The starting design was a 70-residue minibinder set against a CopG family transcriptional regulator from Nitrososphaerota. Its first helix lay across the target's strands, while a loop and its second helix met a target loop beside them.

Target sequence: MHSGIKKRPTEHVSFRIDKGVLENLKSVSKEEKLSLNTYVNQIFDSHVNWDAHASEIGWVIMLKSALKALIKKADRDTIVEIAKDSAESGAKEIALSMRGKYGIAEWISILKDRARSSGFFIKEYREGNKTRLVMHHDMGENWSLFFRTYYESVFFDLGSKVRADHTENSIVIEIESLN

Starting binder sequence: MSKLTKKQRELLEDVLEEAREYARHQGKPEKGGYDKKEERWISKEEYVRSVAKAFKIKLTEEQVKEFAKI

The predicted pose of the binder on its target:
């Protein structure tokens, strides 16, 4: 009998890959202390869950240094207003496009992919009906305020009891299931 | 002795664990975090104080040292 933790099913497939690309993938996987298979699956997962959708639904790639400088100049009330408006106008469309459903689990999944795509750290802590998401980033307090507000708005709209807080480089979102 | 609630303790632990993981990833396992205002990596104890201050949690010196071990 298998454990209660289910591994995703796998299938075997063969590819012919450019030799130089394959050598590069092998080198990087070794450096990361991953099997080539594990490393390639991470790339495929990232593509199907994020890269294939991101530009279509409006995500752009931008230098962190430029973005830090821009958001540092915004006042706090403006940051809060834009974050709330952005969540209200776009969060459902993002979830439907990227996951096919607008729900708490789907947005937690998107949030994790968003954080990882930027080199940020995120971990989910669960205790009974409560979930705490802890994010660590290097973008500064105005970034924390923006995304704290954004995610607070999203999870509130999804029908959760939500509490949010932040530091200069950390965002904490606490989500509690109602009834 | 400072009266930390279970929720306050768990909050500090979770936040500091992620900050420590980030510091290790940046090649600074002996530091607590990067202080953007000072533009330098600060000690684990300094970073604990900074996080506690941000959450308005008062810590004793013993508690600061305890959390710095995370």
């Amino acid at each position: 009998m298998h454990s209660g933790i289910k591994k995703r099913p796998t299938e075997h497939v063969s590819f012919r890959i450019d030799k130089g690309v394959l050598e590069n993938l092998k080198s990087v996987s070794k450096e990361e202390k991953l099997s080539l298979n594990t490393y390639v699956n991470q790339i495929f997962d990232s593509h199907v869950n994020w890269d294939a959708h991101a530009s279509e639904i409006g995500w752009v790639i931008m230098l962190k240094s430029a973005l830090k400088a821009l958001i540092k100049k915004a006042d706090r009330d403006t940051i809060v207003e834009i974050a709330k408006d952005s969540a209200e106008s776009g969060a459902k469309e993002i979830a439907l496009s990227m996951r096919g459903k607008y729900g708490i689990a789907e947005w937690i999944s998107i949030l994790k992919d968003r954080a990882r795509s930027s080199g940020f750290f995120i971990k989910e802590y669960r205790e009974g009906n409560k979930t705490r998401l802890v994010m660590h980033h290097d973008m500064g307090e105005n970034w924390s305020l923006f995304f704290r507000t954004y995610y607070e708005s999203v999870f509130f709209d999804l029908g959760s009891k939500v509490r949010a807080d932040h530091t200069e480089n950390s965002i904490v979102i606490e989500i509690e299931s109602l009834n | 002795m400072s009266k930390l609630t279970k929720k306050q303790r768990e909050l500090l632990e979770d936040v500091l664990e992620e900050a420590r993981e980030y510091a290790r990833h940046q090649g600074k396992p002996e530091k607590g975090g990067y202080d953007k205002k000072e533009e330098r990596w600060i000690s684990k104890e300094e970073y604990v104080r900074s996080v506690a201050k941000a959450f308005k949690i008062k810590l004793t010196e013993e508690q600061v040292k305890e959390f710095a071990k995370i």

The first helix covered the target's Phe121, Tyr125 and Val134 and formed salt bridges with its Glu127, Arg132 and Glu174. Nearby, the binder's Ala54 and Phe55 rested on target Thr167. All structures and outcomes described here were computed rather than measured, and may not reflect real binding.

## Trial 1: D14A

Binder Asp14, in the first helix, lay against target Tyr125 and formed a salt bridge with Arg132. The D14A variant's affinity was estimated to be close to that of the reference, meaning the best design so far, here the start. Alanine kept only the Tyr125 contact, suggesting that the bridge contributed little. The change was not kept.

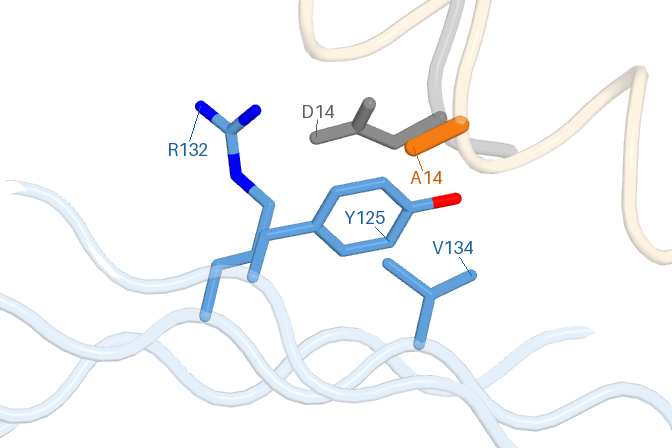
D14A, with the old side chain in gray, the new one in orange, and target Tyr125, Arg132 and Val134 in blue. Throughout, dashed lines are the polar contacts of just the one model drawn; the text counts only contacts that most of the models share.

## Trial 2: E17D

One turn along, binder Glu17 only grazed target Tyr125. With E17D, predicted binding came out about equal to that of the reference. The shorter acid made the same marginal contact, which probably explains the indifference, and Glu17 stayed.

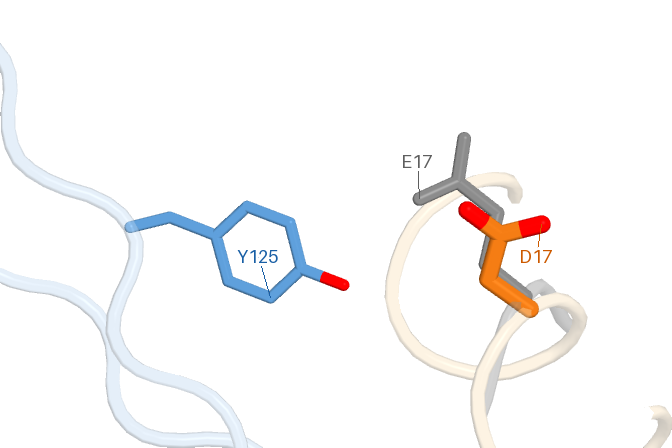
E17D beside target Tyr125.

## Trial 3: K7R

Binder Lys7, early in the first helix, paired with target Glu174 near the positively charged Arg163. Following K7R, the target was expected to be bound better than by the reference. Arginine bridged both Asp165 and Glu174 on the target and lay against Arg163. Its broad guanidinium group can engage two acids at once, which probably outweighed repulsion from target Arg132 and Arg163. This variant became the reference.

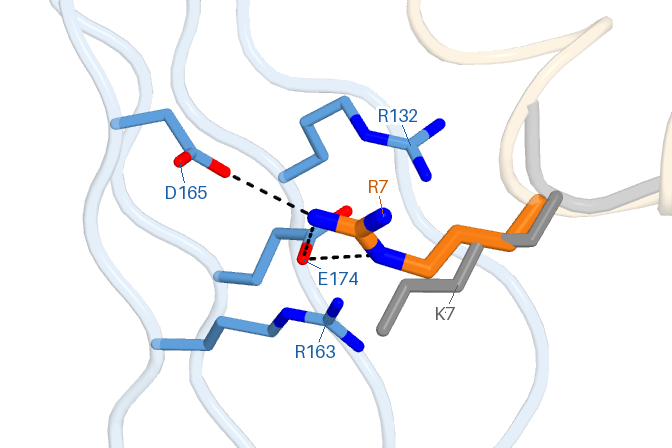
K7R among target Arg132, Arg163, Asp165 and Glu174.

## Trial 4: E18K

Binder Glu18, in the first helix, touched target Lys123 and Val134 and hydrogen-bonded to Tyr125. The E18K variant's affinity was estimated to be lower than that of the reference. Lysine added contacts with target Phe121 and Ile122 but lost the hydrogen bond. A positive charge on this partly nonpolar patch, next to Lys123, was probably unfavorable. The change was dropped.

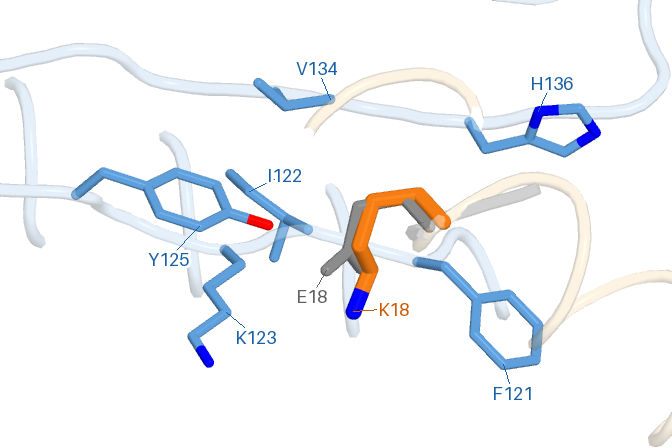
E18K with target Phe121, Ile122, Lys123, Tyr125 and Val134.

## Trial 5: K36H

In the binder's loop, Lys36 touched target Glu168 and made a backbone hydrogen bond to it. With K36H, predicted binding came out far stronger than for the reference. Histidine kept those contacts, settled against target Asp138, Met139 and Gly140, and hydrogen-bonded to Asn169. Binder Tyr47 also gained a hydrogen bond to Asn169, and binder Phe55 reached target His166. The compact polar ring apparently fitted between two target loops better than a flexible lysine. The change was carried forward.

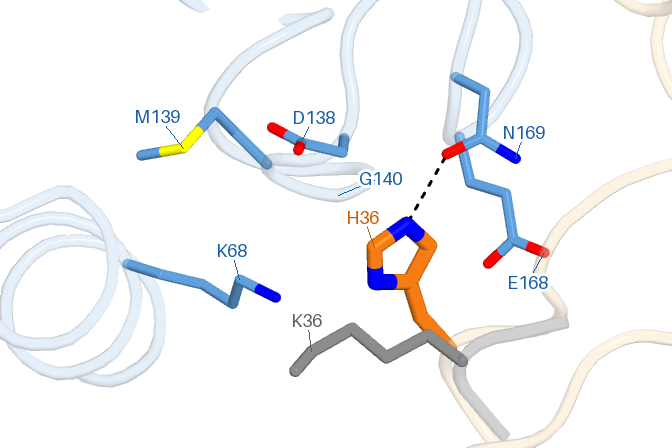
K36H with target Asp138, Met139, Gly140, Glu168 and Asn169.

## Trial 6: E18I

Binder Glu18 still lay on target Lys123 and Val134, hydrogen-bonded to Tyr125. Following E18I, the target was expected to be bound better than by the reference. Isoleucine contacted target Phe121, Ile122, Val134, Met135 and His136, while binder Glu21 gained a salt bridge to Lys123. An uncharged side chain probably suited this patch because it avoided the cost of partly burying a charge. Ile18 joined the reference.

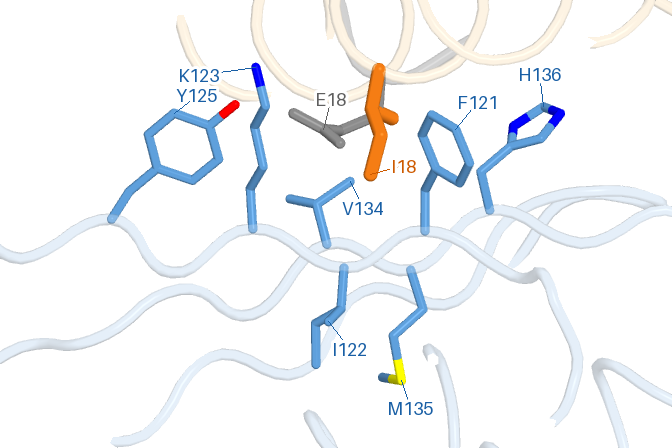
E18I with target Phe121, Ile122, Val134, Met135 and His136.

## Trial 7: Y47R

Binder Tyr47, in the second helix, hydrogen-bonded to target Asn169. The Y47R variant's affinity was estimated to be far lower than that of the reference. Arginine scarcely reached Asn169, and binder Phe55 lost contact with target His166. New links from binder Lys37 to target Glu141 and Glu168 apparently could not replace the tyrosine's bond and fit. Tyr47 was retained.

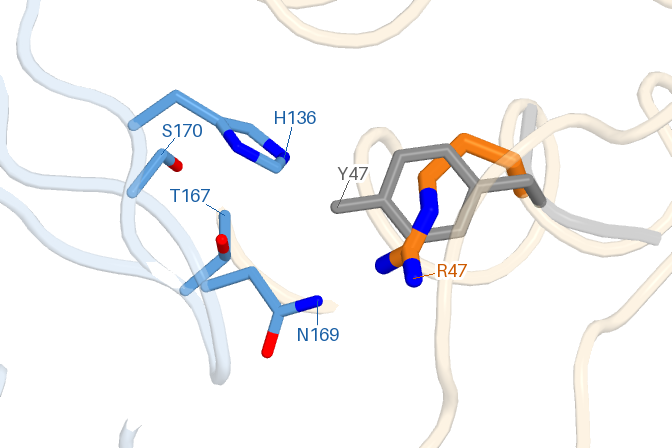
Y47R near target His136, Thr167, Asn169 and Ser170.

## Trial 8: I18M

Binder Ile18 occupied the patch around target Phe121 and Val134. With I18M, predicted binding came out about equal to that of the reference. Methionine covered the same residues plus target Lys123, although binder Glu17 lost a salt bridge to that lysine. One uncharged side chain seemed to serve as well as the other, and Ile18 stayed.

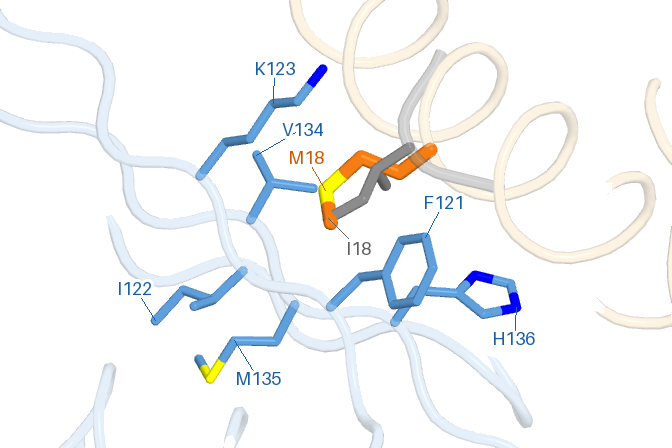
I18M with target Phe121, Ile122, Lys123, Val134, Met135 and His136.

## Trial 9: E10K

In the first helix, binder Glu10 paired with target Arg132 but sat near the like-charged Glu127. Following E10K, the target was expected to be bound about as well as by the reference. Lysine only brushed target Tyr125 and Arg132. Binder Lys6 lost its bridge to Glu127, while binder Leu11 gained contact with Arg132. Lost attraction and relieved repulsion may have cancelled. The reference stood.

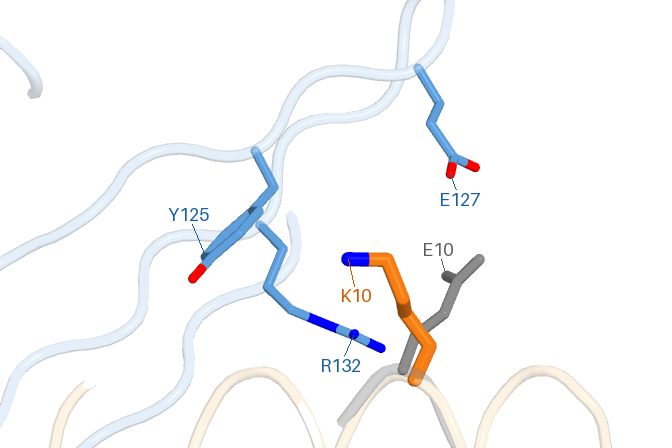
E10K near target Tyr125, Glu127 and Arg132.

## Trial 10: D14E

Binder Asp14 touched target Tyr125 and paired with Arg132. The D14E variant's affinity was estimated to be close to that of the reference. The longer acid preserved both interactions and added packing against Arg132, apparently to little benefit. It was not adopted.

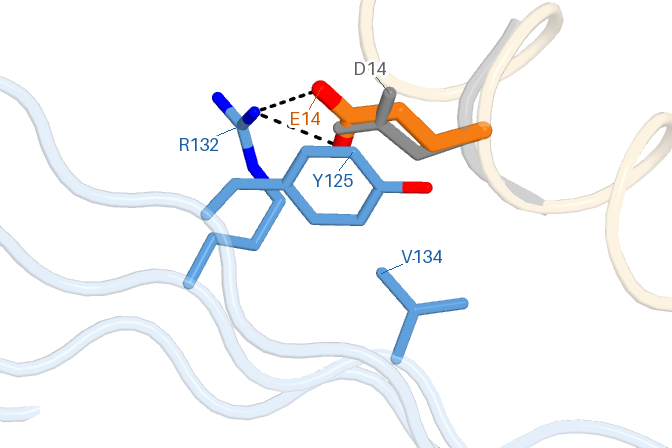
D14E with target Tyr125, Arg132 and Val134.

## Trial 11: D14I

The same Asp14, with its contacts to target Tyr125 and Arg132, was next replaced by isoleucine. With D14I, predicted binding came out weaker than for the reference. Isoleucine lay on target Tyr125 and Val134, but the Arg132 bridge disappeared, as did that between binder Glu17 and target Lys123. Each bridge had been lost before without evident cost, so the branched bulk, or the two losses together, may have been responsible. Asp14 remained.

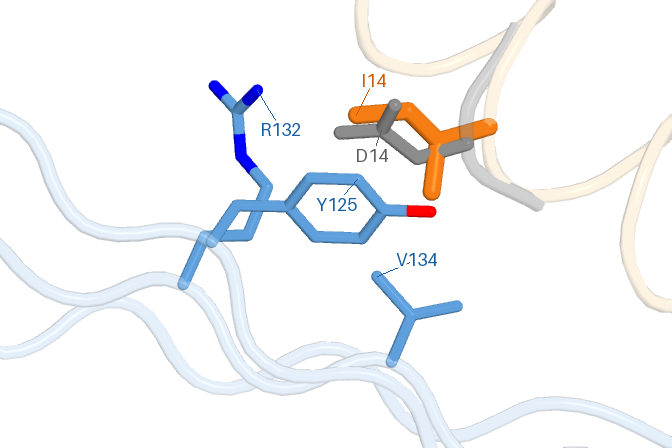
D14I with target Tyr125, Arg132 and Val134.

## Trial 12: E10D

Binder Glu10 lay close to target Glu127 while bridging to Arg132. Following E10D, the target was expected to be bound about as well as by the reference. Aspartate lost the bridge and remained near Glu127, while binder Leu11 gained contact with Arg132. The bridge again seemed dispensable, and the reference was unchanged.

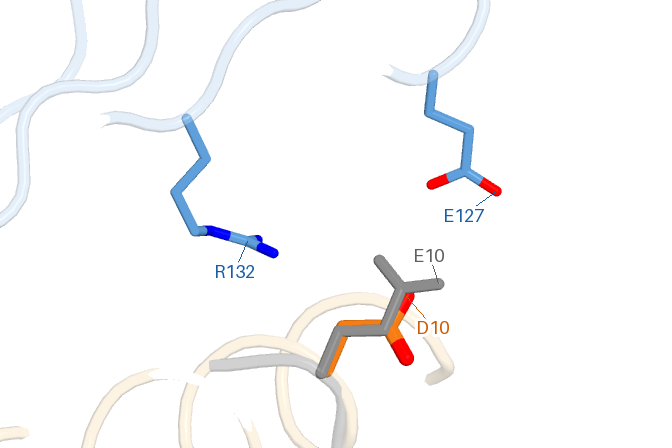
E10D near target Glu127 and Arg132.

## Trial 13: E10Y

Binder Glu10, paired with target Arg132 near Glu127, was then exchanged for tyrosine. The E10Y variant's affinity was estimated to be close to that of the reference. The ring rested on target Arg132 and Glu174 and hydrogen-bonded to the latter, but binder Lys6 lost its bridge to Glu127. Gains and losses may have balanced, and Glu10 stayed.

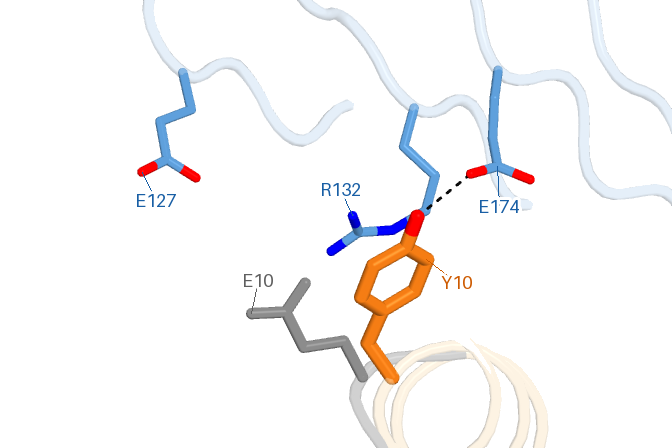
E10Y with target Glu127, Arg132 and Glu174.

## Trial 14: Y47W

Binder Tyr47, the hydrogen-bond partner of target Asn169, was changed to tryptophan. With Y47W, predicted binding came out far weaker than for the reference. The larger ring touched target His136 and Asn169 but made no hydrogen bond. Arginine had lost the same bond, suggesting that tyrosine's hydroxyl mattered more than aromatic surface alone. The change was discarded.

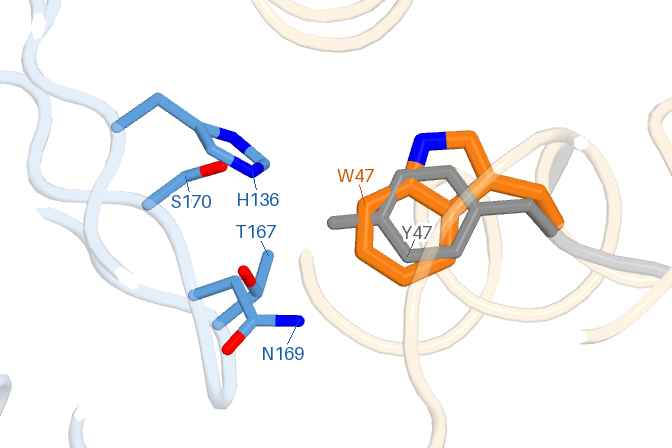
Y47W near target His136, Thr167, Asn169 and Ser170.

## Trial 15: K6R

Binder Lys6, at the start of the first helix, formed a salt bridge with target Glu127. Following K6R, the target was expected to be bound about as well as by the reference. Arginine kept the bridge but, unlike at position 7, found no second acid, which may explain the lack of gain. Lys6 was retained.

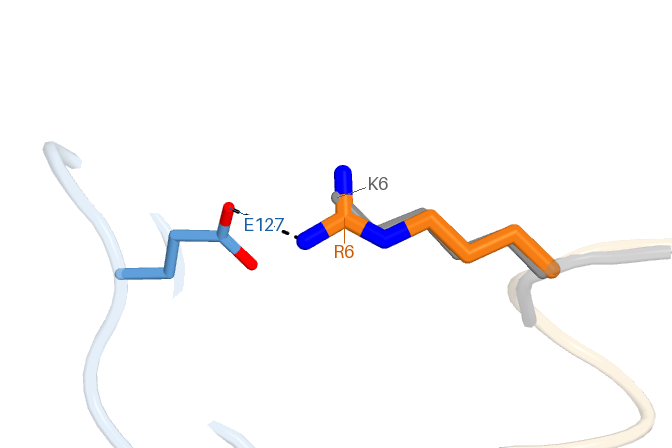
K6R beside target Glu127.

## Trial 16: I18T

Binder Ile18 contacted target Phe121, Ile122, Val134, Met135 and His136. The I18T variant's affinity was estimated to be close to that of the reference. Threonine touched target Lys123 and Val134 and hydrogen-bonded to Tyr125, much as the original glutamate had. This suggested that removing the charge mattered more here than extending the nonpolar contact. Ile18 stayed.

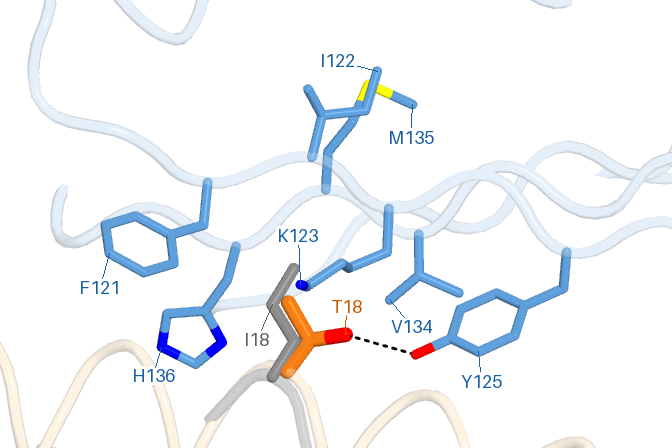
I18T with target Phe121, Lys123, Tyr125, Val134 and His136.

## The resulting design

The best design overall carried K7R/E18I/K36H. It was predicted to bind far better than the start, and its interface was modelled with confidence.

Final binder sequence: MSKLTKRQRELLEDVLEIAREYARHQGKPEKGGYDHKEERWISKEEYVRSVAKAFKIKLTEEQVKEFAKI

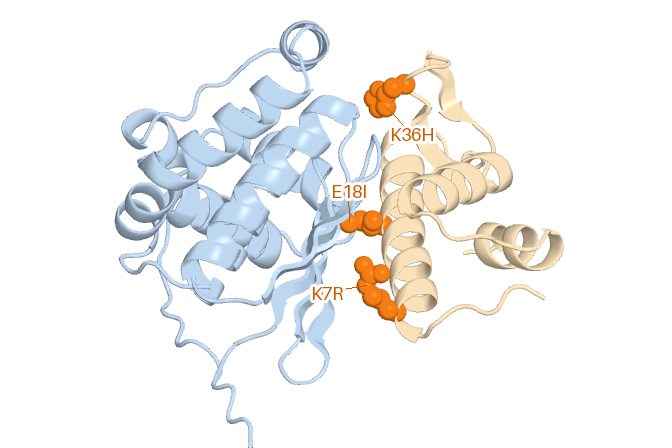
The final complex, with the target in pale blue, the binder in pale orange and the K7R/E18I/K36H side chains as orange spheres.

Above all, the predictions favored a binder that held the target loop around Asn169, through a compact histidine at binder position 36 and a hydrogen-bonding tyrosine at 47. Along the first helix, they favored arginine at 7, spanning target Asp165 and Glu174, and an uncharged residue at 18 over target Val134, where isoleucine, methionine and threonine served about equally. Binder positions 6, 10 and 17 tolerated the changes tried, and 14 accepted alanine or either acid. The predictions argued against lysine at 18, isoleucine at 14 and, most strongly, exchanging Tyr47 for a side chain that gave up its hydrogen bond to the target.